# Substitutions in an antibody Fv directed at a bacterial nucleotidyltransferase

The target was a bacterial nucleotidyltransferase. Its site comprised a helical face with adjoining strands and loops.

Target sequence: MIHAGNNMTELTESKLVEITERLVHALHPKQVVLFGSHAWGQPHKDSDADLLVIVEKEGEPGYRLAQQAYRALYGVRYPCDVIVHTAEEVERAKQVKTSLLRRIVEQGRVLYG

Starting Fv: VH: QVQLVQSGAEVKKPGSSVKVSCKASGGSISIFGISWVRQAPGQGLEWMGWIKLNNGKINYAQKFQGRVIITADESSNTAYMELNSLKSEDTAVYYCAKLVIFNLSRNPNSKIYFMNIWGQGTMVTVSS VL: DIVLTQTPLSLPVSLGDQASISCRSSQSLVDSGGNTHLHWYLQKPGQSPKLLIFKVSNRASGVPDRFSGSGSGTDFTLKISRVEAEDLGVYFCSQSLRGDYITFGAGTKLELK

Modelled complex:
């Protein structure tokens, strides 16, 4: 996995605002959701920021959207893991009790949207 | 980076209206909110209202309800604030600002609102 | 109606001094999700306001670490550890508790003795 930035010391709220604003500017999403250890676990100093970006239906393949997300985060000095899904994909995934996407939307922290 | 450029200074007579524009560059107005704040000479800041284009929501400060109209045009990437029935006490510098809405809590309704990028201001003078 | 009271209204300093500005709210600024809705802006002479600190203590991008914010509930403080010439101007606190009604304090003018 390729990280968009360097780990400074910890994930501050100022850093999260910066990350969110860059993703919103690049992808025009419906939502940005923080998940993983920073949202529902015990993060340590080197924990990545795990982000779900939910976009409206689009014509571009998912790998292209992921590339755009990582390009937007170039120069951010904190490691980020970003996944991008459409709102439709998220709604379908919510119907599956064991899906990660369901857990993210139910237990994650909505930073934008 | 987003920049906000406002229309030029205006001199108005009492009873008339003014419409101030706020053009965004470096980002689409459709994905963030625009807040309007005024400052009378030698005075503090007074919030007037905001618009969020992503869901069409508009809020006005109660003091300006009925006199202020906040709009936006996606095609020109421009927000507008119109203030009607002007009085001398409406003489002020009018600012637009990018509204950031952010939430790190577990409660999705626990959103904070702040203005991180401001336009240069538009002086509106109301005199007879 | 949430009233923000700033003290002092004027704060004369020498360069290099430590400065402390108070903002008191007529009611708690903590919402049901635990977010505290207190922000600080600086307006330098002849300029537009600029965000310094959001949510009590989070420095905005580009704000030096000599600025710090603290407080809880109704009582908040902005501190400048070593005042520099570019710090002169009027400091406003602001609240966004309900999101649909924003107010400002009257301002504290930081000026040279």
């Amino acid at each position: 996995m390729i990280h968009a930035g360097n780990n400074m010391t910890e994930l501050t709220e100022s850093k999260l605002v910066e990350i969110t604003e860059r993703l919103v500017h690049a992808l025009h999403p419906k939502q940005v959701v923080l998940f993983g250890s920073h949202a529902w676990g015990q993060p340590h100093k080197d924990s990545d920021a795990d982000l779900l970006v939910i976009v409206e239906k689009e014509g571009e393949p998912g790998y292209r959207l992921a590339q755009q997300a990582y390009r937007a985060l170039y120069g951010v000095r904190y490691p980020c893991d970003v996944i991008v899904h459409t709102a439709e994909e998220v709604e379908r995934a919510k119907q599956v009790k064991t899906s990660l996407l369901r857990r993210i939307v139910e237990q994650g922290r909505v930073l934008y949207g | 980076q987003v920049q906000l450029v406002q229309s030029g200074a205006e001199v108005k007579k009492p009873g008339s209206s003014v419409k101030v524009s706020c053009k965004a560059s470096g980002g689409s107005i459709s994905i963030f909110g625009i807040s309007w704040v005024r400052q009378a000479p030698g005075q503090g800041l007074e919030w007037m209202g905001w618009i969020k284009l992503n869901n069409g929501k508009i809020n006005y400060a109660q003091k300006f309800q009925g006199r202020v109209i906040i709009t936006a045009d996606e095609s020109s990437n421009t927000a507008y604030m119109e203030l009607n029935s002007l009085k001398s006490e409406d003489t002020a510098v009018y600012y637009c600002a990018k509204l950031v809405i952010f939430n790190l809590s577990r409660n999705p309704n626990s959103k904070i609102y702040f203005m991180n990028i401001w336009g240069q201001g538009t002086m509106v003078t109301v005199s007879s | 109606d949430i009233v923000l009271t700033q003290t002092p209204l004027s704060l004369p300093v020498s360069l290099g001094d430590q400065a402390s500005i108070s903002c008191r709210s007529s009611q708690s600024l903590v919402d049901s999700g635990g977010n505290t809705h207190l922000h600080w802006y600086l307006q330098k002479p002849g300029q537009s306001p600029k965000l310094l600190i959001f949510k009590v203590s989070n420095r905005a991008s580009g704000v030096p670490d000599r600025f710090s914010g603290s407080g809880s509930g109704t009582d908040f403080t902005l501190k400048i550890s070593r005042v520099e010439a570019e710090d002169l101007g009027v400091y406003f606190c602001s609240q966004s508790l309900r999101g649909d009604y924003i107010t400002f304090g009257a301002g504290t003018k930081l000026e040279l003795k």

All structures and binding outcomes described here came from computational prediction, and none was measured. Binder residues are marked HC (heavy chain) or LC (light chain) and numbered sequentially along each chain; unmarked residues belong to the target.

The helix presented acidic Glu13 and Glu21 alongside nonpolar Leu16, Val17 and Val24, while Arg109 to Tyr112 formed a strand. In the starting design, the first template, the LC met the helix around Glu13 and Ser14, and the HC loops reached both helix and strand.

## Mutant 1

Changing HC phenylalanine 102 to methionine gave a better predicted binder. In CDR-H3, the aromatic ring had rested against Leu16, Val17 and Leu111, whereas methionine lay against Val17 and Thr20. A flexible nonpolar chain may have fitted the helix more easily than a rigid ring. This mutant became the template.

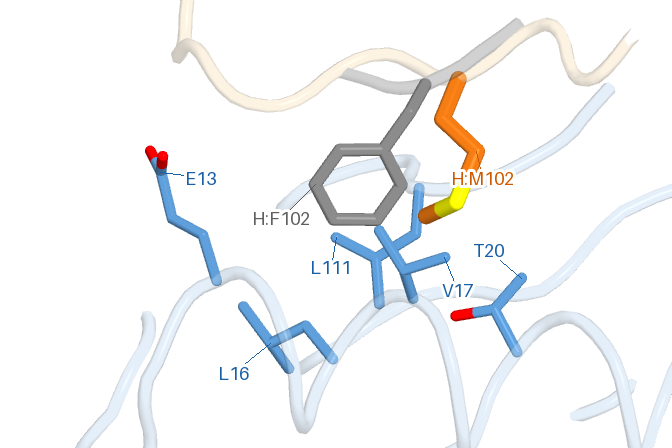
HC phenylalanine 102 to methionine, with the old side chain in gray, the new one in orange, and target residues including Leu16, Val17, Thr20 and Leu111 in blue. Dashes in these pictures mark polar contacts in a single prediction; the text goes by what most predictions agree on, which may be fewer bonds.

## Mutant 2

The combination of HC isoleucine 31 to leucine and HC arginine 106 to leucine was predicted to bind far worse. In the template, HC Ile31 of CDR-H1 sat against His25 and His28, and HC Arg106 of CDR-H3 lay along Arg109 and hydrogen-bonded to the Ala39 backbone. The mutant could not be placed reliably on the target. Altered branching or the loss of a hydrogen-bond donor could have been responsible, and neither substitution was kept.

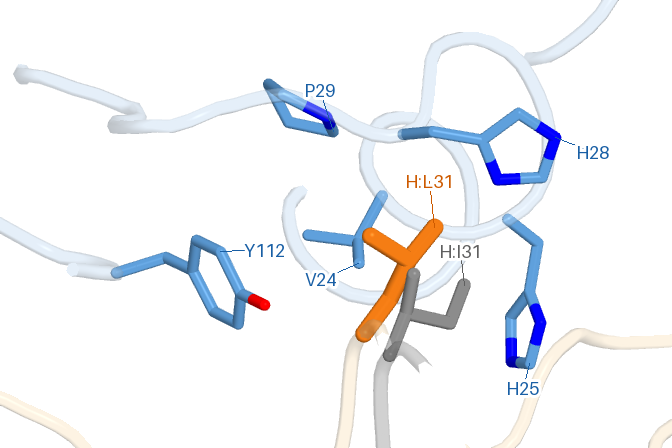
HC isoleucine 31 to leucine, shown with Val24, His25, His28 and Tyr112.

## Mutant 3

HC glycine 26 to threonine, paired with HC asparagine 54 to tryptophan, had a strongly negative predicted effect. HC Gly26 in CDR-H1 had only grazed His25, as had HC Asn54 in CDR-H2 with Tyr112. No dependable complex emerged, and the template stayed. Threonine may have restricted a backbone that needed glycine's freedom, or tryptophan may have crowded the strand.

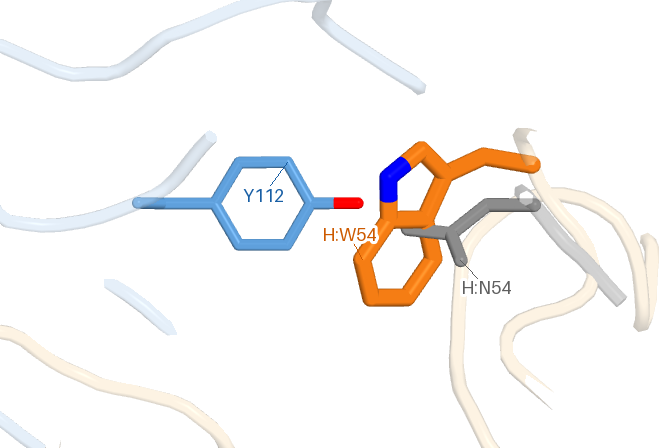
HC asparagine 54 to tryptophan, shown with Tyr112.

## Mutant 4

Substituting HC isoleucine 31 to methionine and LC asparagine 58 to glutamine produced a much poorer predicted binder, which was set aside. The original residues had contacted different parts of the site: HC Ile31 at His25 and His28, and LC Asn58, in CDR-L2, at Glu13. Both replacements were longer and may have fitted poorly, but the binding geometry was too uncertain to show this.

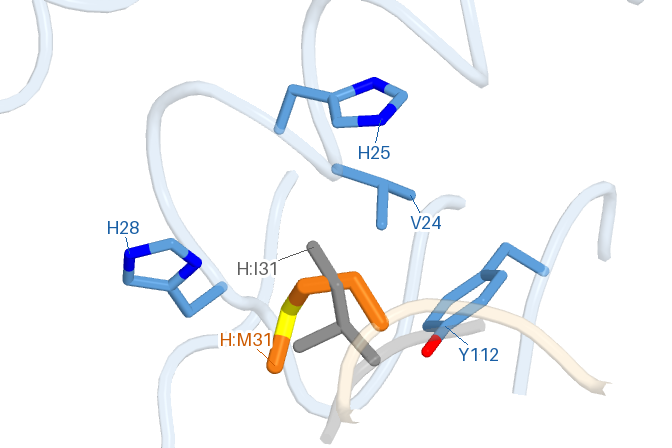
HC isoleucine 31 to methionine, shown with Val24, His25, His28 and Tyr112.

## Mutant 5

HC asparagine 54 to arginine was predicted to be harmless, leaving binding about the same. A marginal contact with Tyr112 gave way to a hydrogen bond with the Pro29 backbone. The cost of ordering a long, solvated side chain may have offset that bond. The template was unchanged.

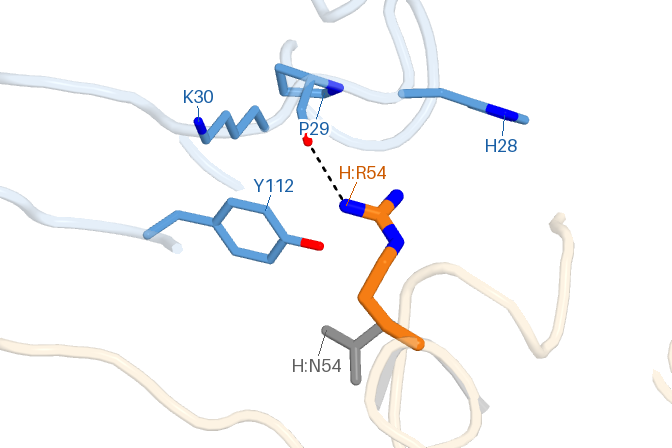
HC asparagine 54 to arginine, shown with His28, Pro29, Lys30 and Tyr112.

## Mutant 6

With HC lysine 52 to tyrosine, the Fv was predicted to bind better. The CDR-H2 lysine had made no persistent contact with the target, and tyrosine only brushed Tyr112. So faint a contact did not explain the gain, although removing a charge or supporting the loop might have contributed. The substitution was carried forward.

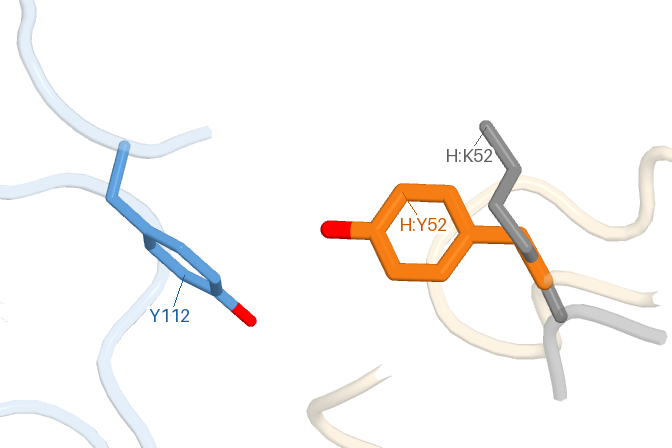
HC lysine 52 to tyrosine, shown with Tyr112.

## Mutant 7

LC phenylalanine 54 to glutamine was predicted to be very harmful and was not retained. This framework ring had covered Ser14 and Val17, which glutamine scarcely reached, and the hydrogen bond from LC Asn58 to Glu13 also disappeared. A broad nonpolar surface probably suited Val17 and helped hold the neighboring loop against the helix.

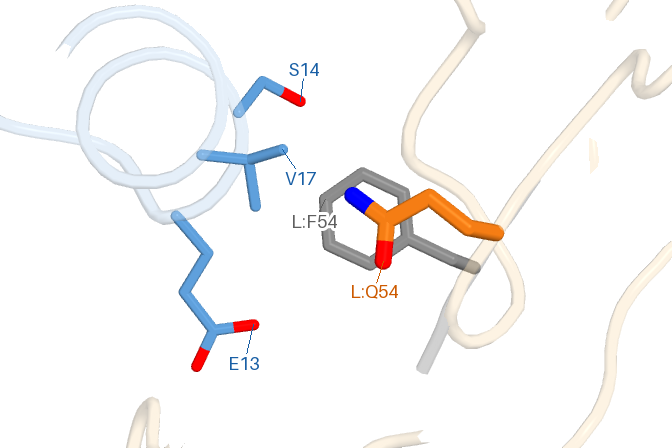
LC phenylalanine 54 to glutamine, shown with Glu13, Ser14 and Val17.

## Mutant 8

The mutant carrying HC asparagine 103 to proline was predicted to bind far worse. In the template, this CDR-H3 residue shared a main-chain hydrogen bond with Leu111; the mutant had no trustworthy bound arrangement. Proline lacks an amide hydrogen and constrains the backbone, either of which could have disrupted pairing with the strand. Asparagine was kept.

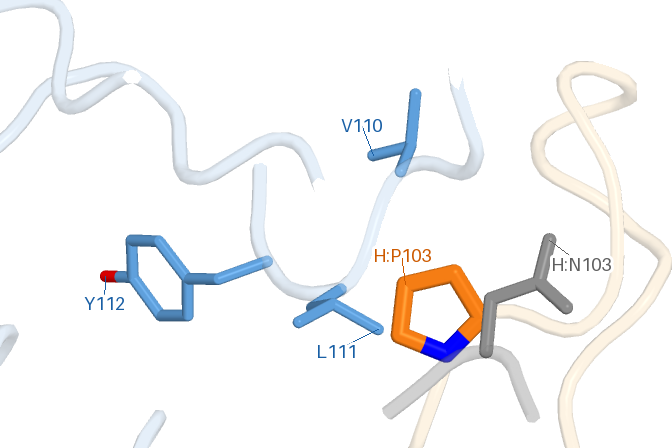
HC asparagine 103 to proline, shown with Val110, Leu111 and Tyr112.

## Mutant 9

Together, HC isoleucine 31 to threonine and HC asparagine 54 to arginine had a positive predicted effect, and both entered the template. Threonine, beta-branched like isoleucine, preserved the packing against Val24 and His28 and the backbone hydrogen bond to Tyr112. HC Asn54 had by now been hydrogen-bonded to Tyr112; arginine instead bonded to the backbones of Pro29 and Lys30 and lay against Lys30 and Tyr112.

Arginine's reach and hydrogen-bond donors plausibly suited this loop. However, it had been neutral alone in mutant 5, on an earlier template, so neither substitution could be credited separately.

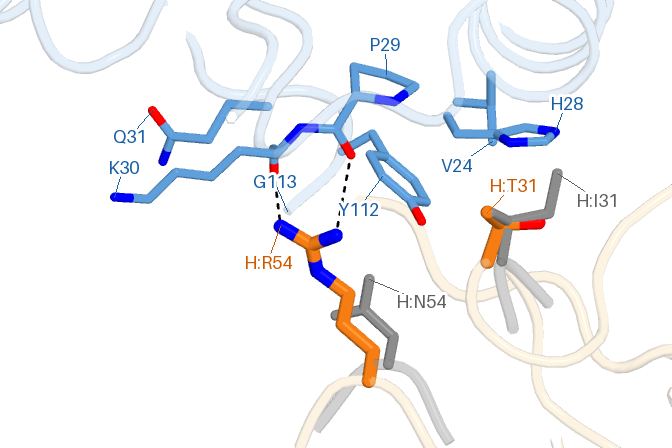
HC isoleucine 31 to threonine and HC asparagine 54 to arginine, shown with Val24, His28, Pro29, Lys30 and Tyr112.

## Mutant 10

HC lysine 98 to histidine with HC valine 100 to tyrosine made a poorer predicted binder, and the pair was dropped. Both lay in CDR-H3. Histidine gave up lysine's salt bridge to Glu21 and only skimmed His25. Tyrosine kept valine's packing against Glu21, added a hydrogen bond to it and reached Val17.

Elsewhere, HC Phe32 gained contact with Val24 and Tyr112, and HC Asn103 with Val110. Hydrogen bonds from HC Gly26 to His25 and HC Asn116 to Glu21 were lost, as was the contact of HC Leu104 with Glu13. The new packing apparently did not make up for the lost polar interactions, though either substitution could have been responsible.

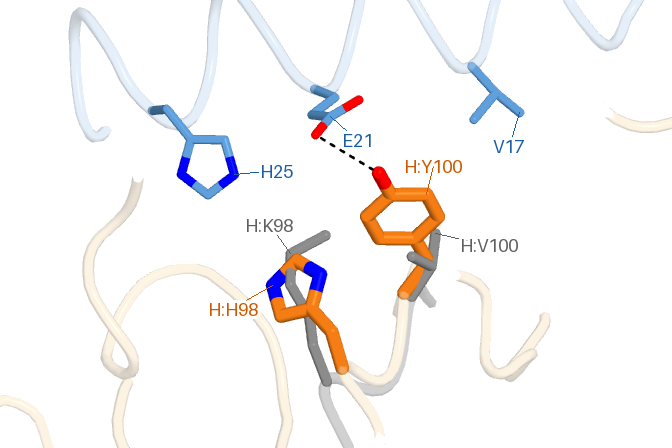
HC lysine 98 to histidine and HC valine 100 to tyrosine, shown with Val17, Glu21 and His25.

## Mutant 11

For HC glycine 26 to asparagine plus HC arginine 54 to glutamine, the predicted effect was negative. HC Asn26 lost glycine's backbone hydrogen bond to His25. HC Gln54 bonded to Tyr112 but no longer to Pro29 or Lys30.

HC Tyr52 gained a hydrogen bond to Tyr112, HC Met102 met Glu21, and HC Asn103 met Val110. Meanwhile, HC Thr31 lost its bond to Tyr112, and Glu13 lost its packing with HC Leu104 and its bond with LC Asn58. These scattered changes suggested a shift of the whole interface that could not be assigned to one substitution. The template stood.

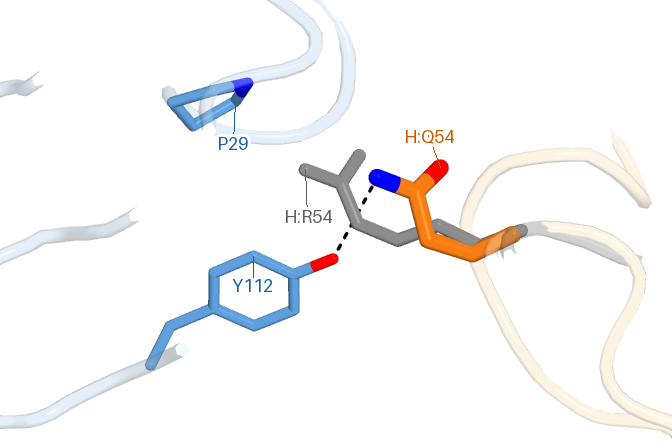
HC arginine 54 to glutamine, shown with Pro29 and Tyr112, with the old binder superimposed on the new pose.

## Mutant 12

Combining HC methionine 102 to isoleucine with HC arginine 106 to leucine was predicted to be harmful, and neither was adopted. Isoleucine still touched Val17 and Thr20, and leucine still touched Arg109, but the hydrogen bond to the Ala39 backbone was gone. That loss offered an explanation consistent with mutant 2, although HC Leu106 was never tested alone and the stiffer isoleucine may also have mattered.

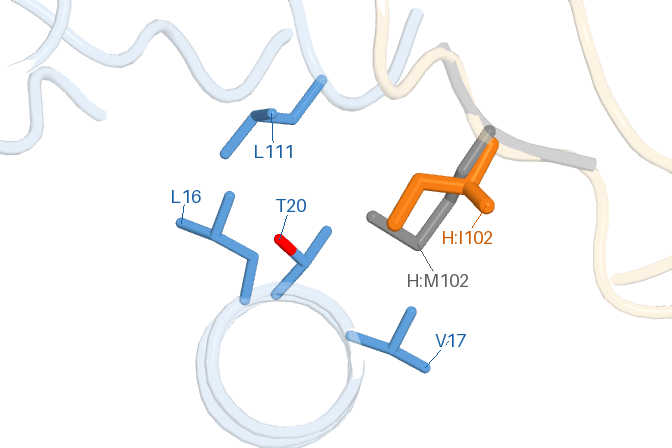
HC methionine 102 to isoleucine, shown with Leu16, Val17, Thr20 and Leu111.

## Mutant 13

After the substitution of HC asparagine 116 to valine, the Fv was predicted to bind worse. The CDR-H3 amide had hydrogen-bonded to Glu21, whereas valine found no stable partner. Bonds from HC Gly26 to His25, HC Thr31 to Tyr112 and HC Arg54 to Lys30 also vanished. A new bond from HC Tyr52 to Tyr112 appeared, with packing of HC Met102 against Glu21 and HC Asn103 against Val110. A polar partner for Glu21 probably helped position the HC, and asparagine was retained.

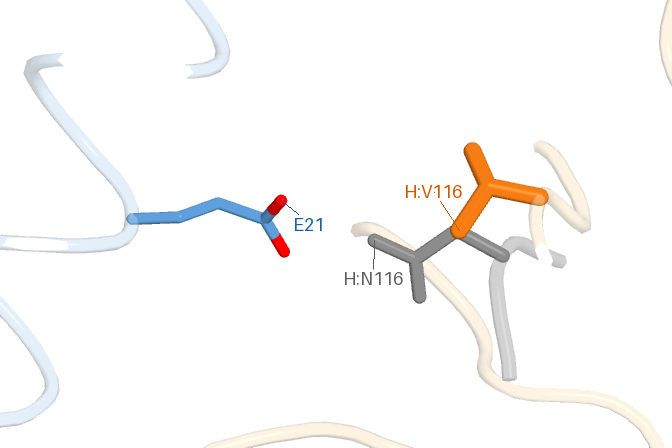
HC asparagine 116 to valine, shown with Glu21.

## Mutant 14

LC asparagine 58 to isoleucine yielded a poorer predicted binder and was not kept. The hydrogen bond to Glu13 was exchanged for packing against Glu13 and Ser14, while LC Phe54 lost contact with Ser14. Placing hydrocarbon against a carboxylate likely cost more than the packing returned.

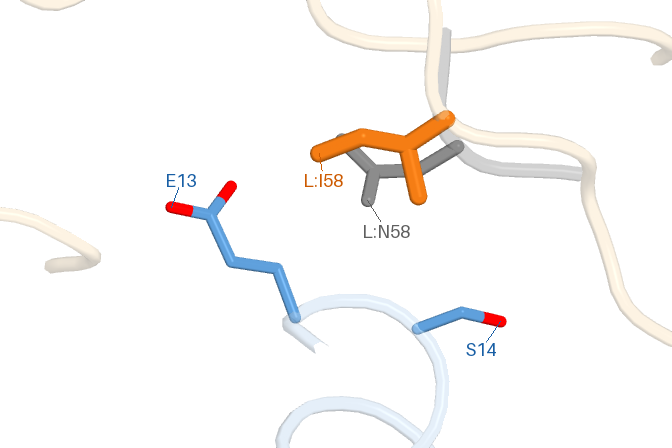
LC asparagine 58 to isoleucine, shown with Glu13 and Ser14.

## Mutant 15

HC leucine 104 to alanine and LC phenylalanine 54 to serine were jointly predicted to be very harmful. HC Leu104, in CDR-H3, had rested on Glu13 and Val17 while its backbone bonded to Arg109, and LC Phe54 had covered Ser14 and Val17. No credible complex was obtained, so the template remained. Shrinking both side chains presumably uncovered Val17, in line with mutant 7, but alanine's share was unresolved.

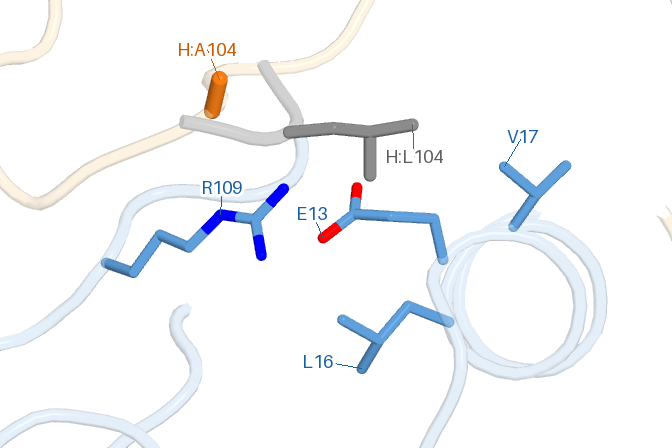
HC leucine 104 to alanine, shown with Glu13, Leu16, Val17 and Arg109.

## Final design and preferences of the site

Mutant 9 was the best design overall, differing from the start by HC Thr31, HC Tyr52, HC Arg54 and HC Met102. It was predicted to bind far better than the starting Fv, with moderate confidence in the modelled interface.

Final Fv: VH: QVQLVQSGAEVKKPGSSVKVSCKASGGSISTFGISWVRQAPGQGLEWMGWIYLRNGKINYAQKFQGRVIITADESSNTAYMELNSLKSEDTAVYYCAKLVIMNLSRNPNSKIYFMNIWGQGTMVTVSS VL: DIVLTQTPLSLPVSLGDQASISCRSSQSLVDSGGNTHLHWYLQKPGQSPKLLIFKVSNRASGVPDRFSGSGSGTDFTLKISRVEAEDLGVYFCSQSLRGDYITFGAGTKLELK

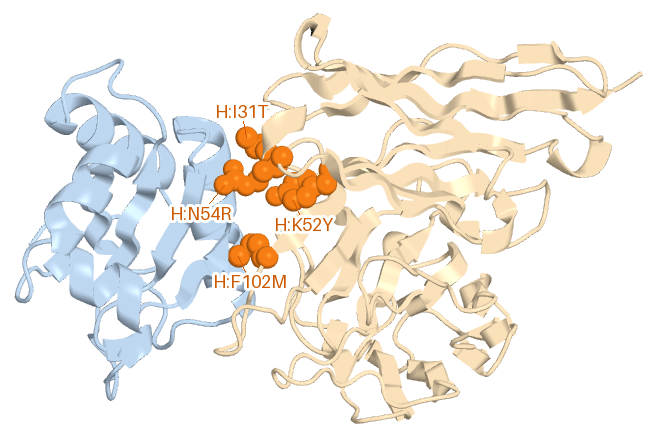
The final complex, with the target in pale blue, the binder in pale orange, and side chains that differ from the start as orange spheres.

Along the helix, the predictions favored nonpolar cover for Val17, supplied by aromatic LC Phe54 and flexible HC Met102 alongside HC Leu104 and HC Phe114. They favored charged or hydrogen-bonding partners for the glutamates: HC Lys98 and HC Asn116 at Glu21, and LC Lys55 and LC Asn58 at Glu13.

At the strand and loops, the preferred design kept main-chain bonds from HC Asn103 and HC Leu104, with tyrosine at HC 52. It also had glycine at HC 26, a beta-branched residue at HC 31, and arginines at HC 54 and HC 106 reaching the target backbone, although support for these came only from paired substitutions. The predictions argued against proline at HC 103, polar replacements for the ring at LC 54, and nonpolar replacements for the asparagines facing Glu13 and Glu21.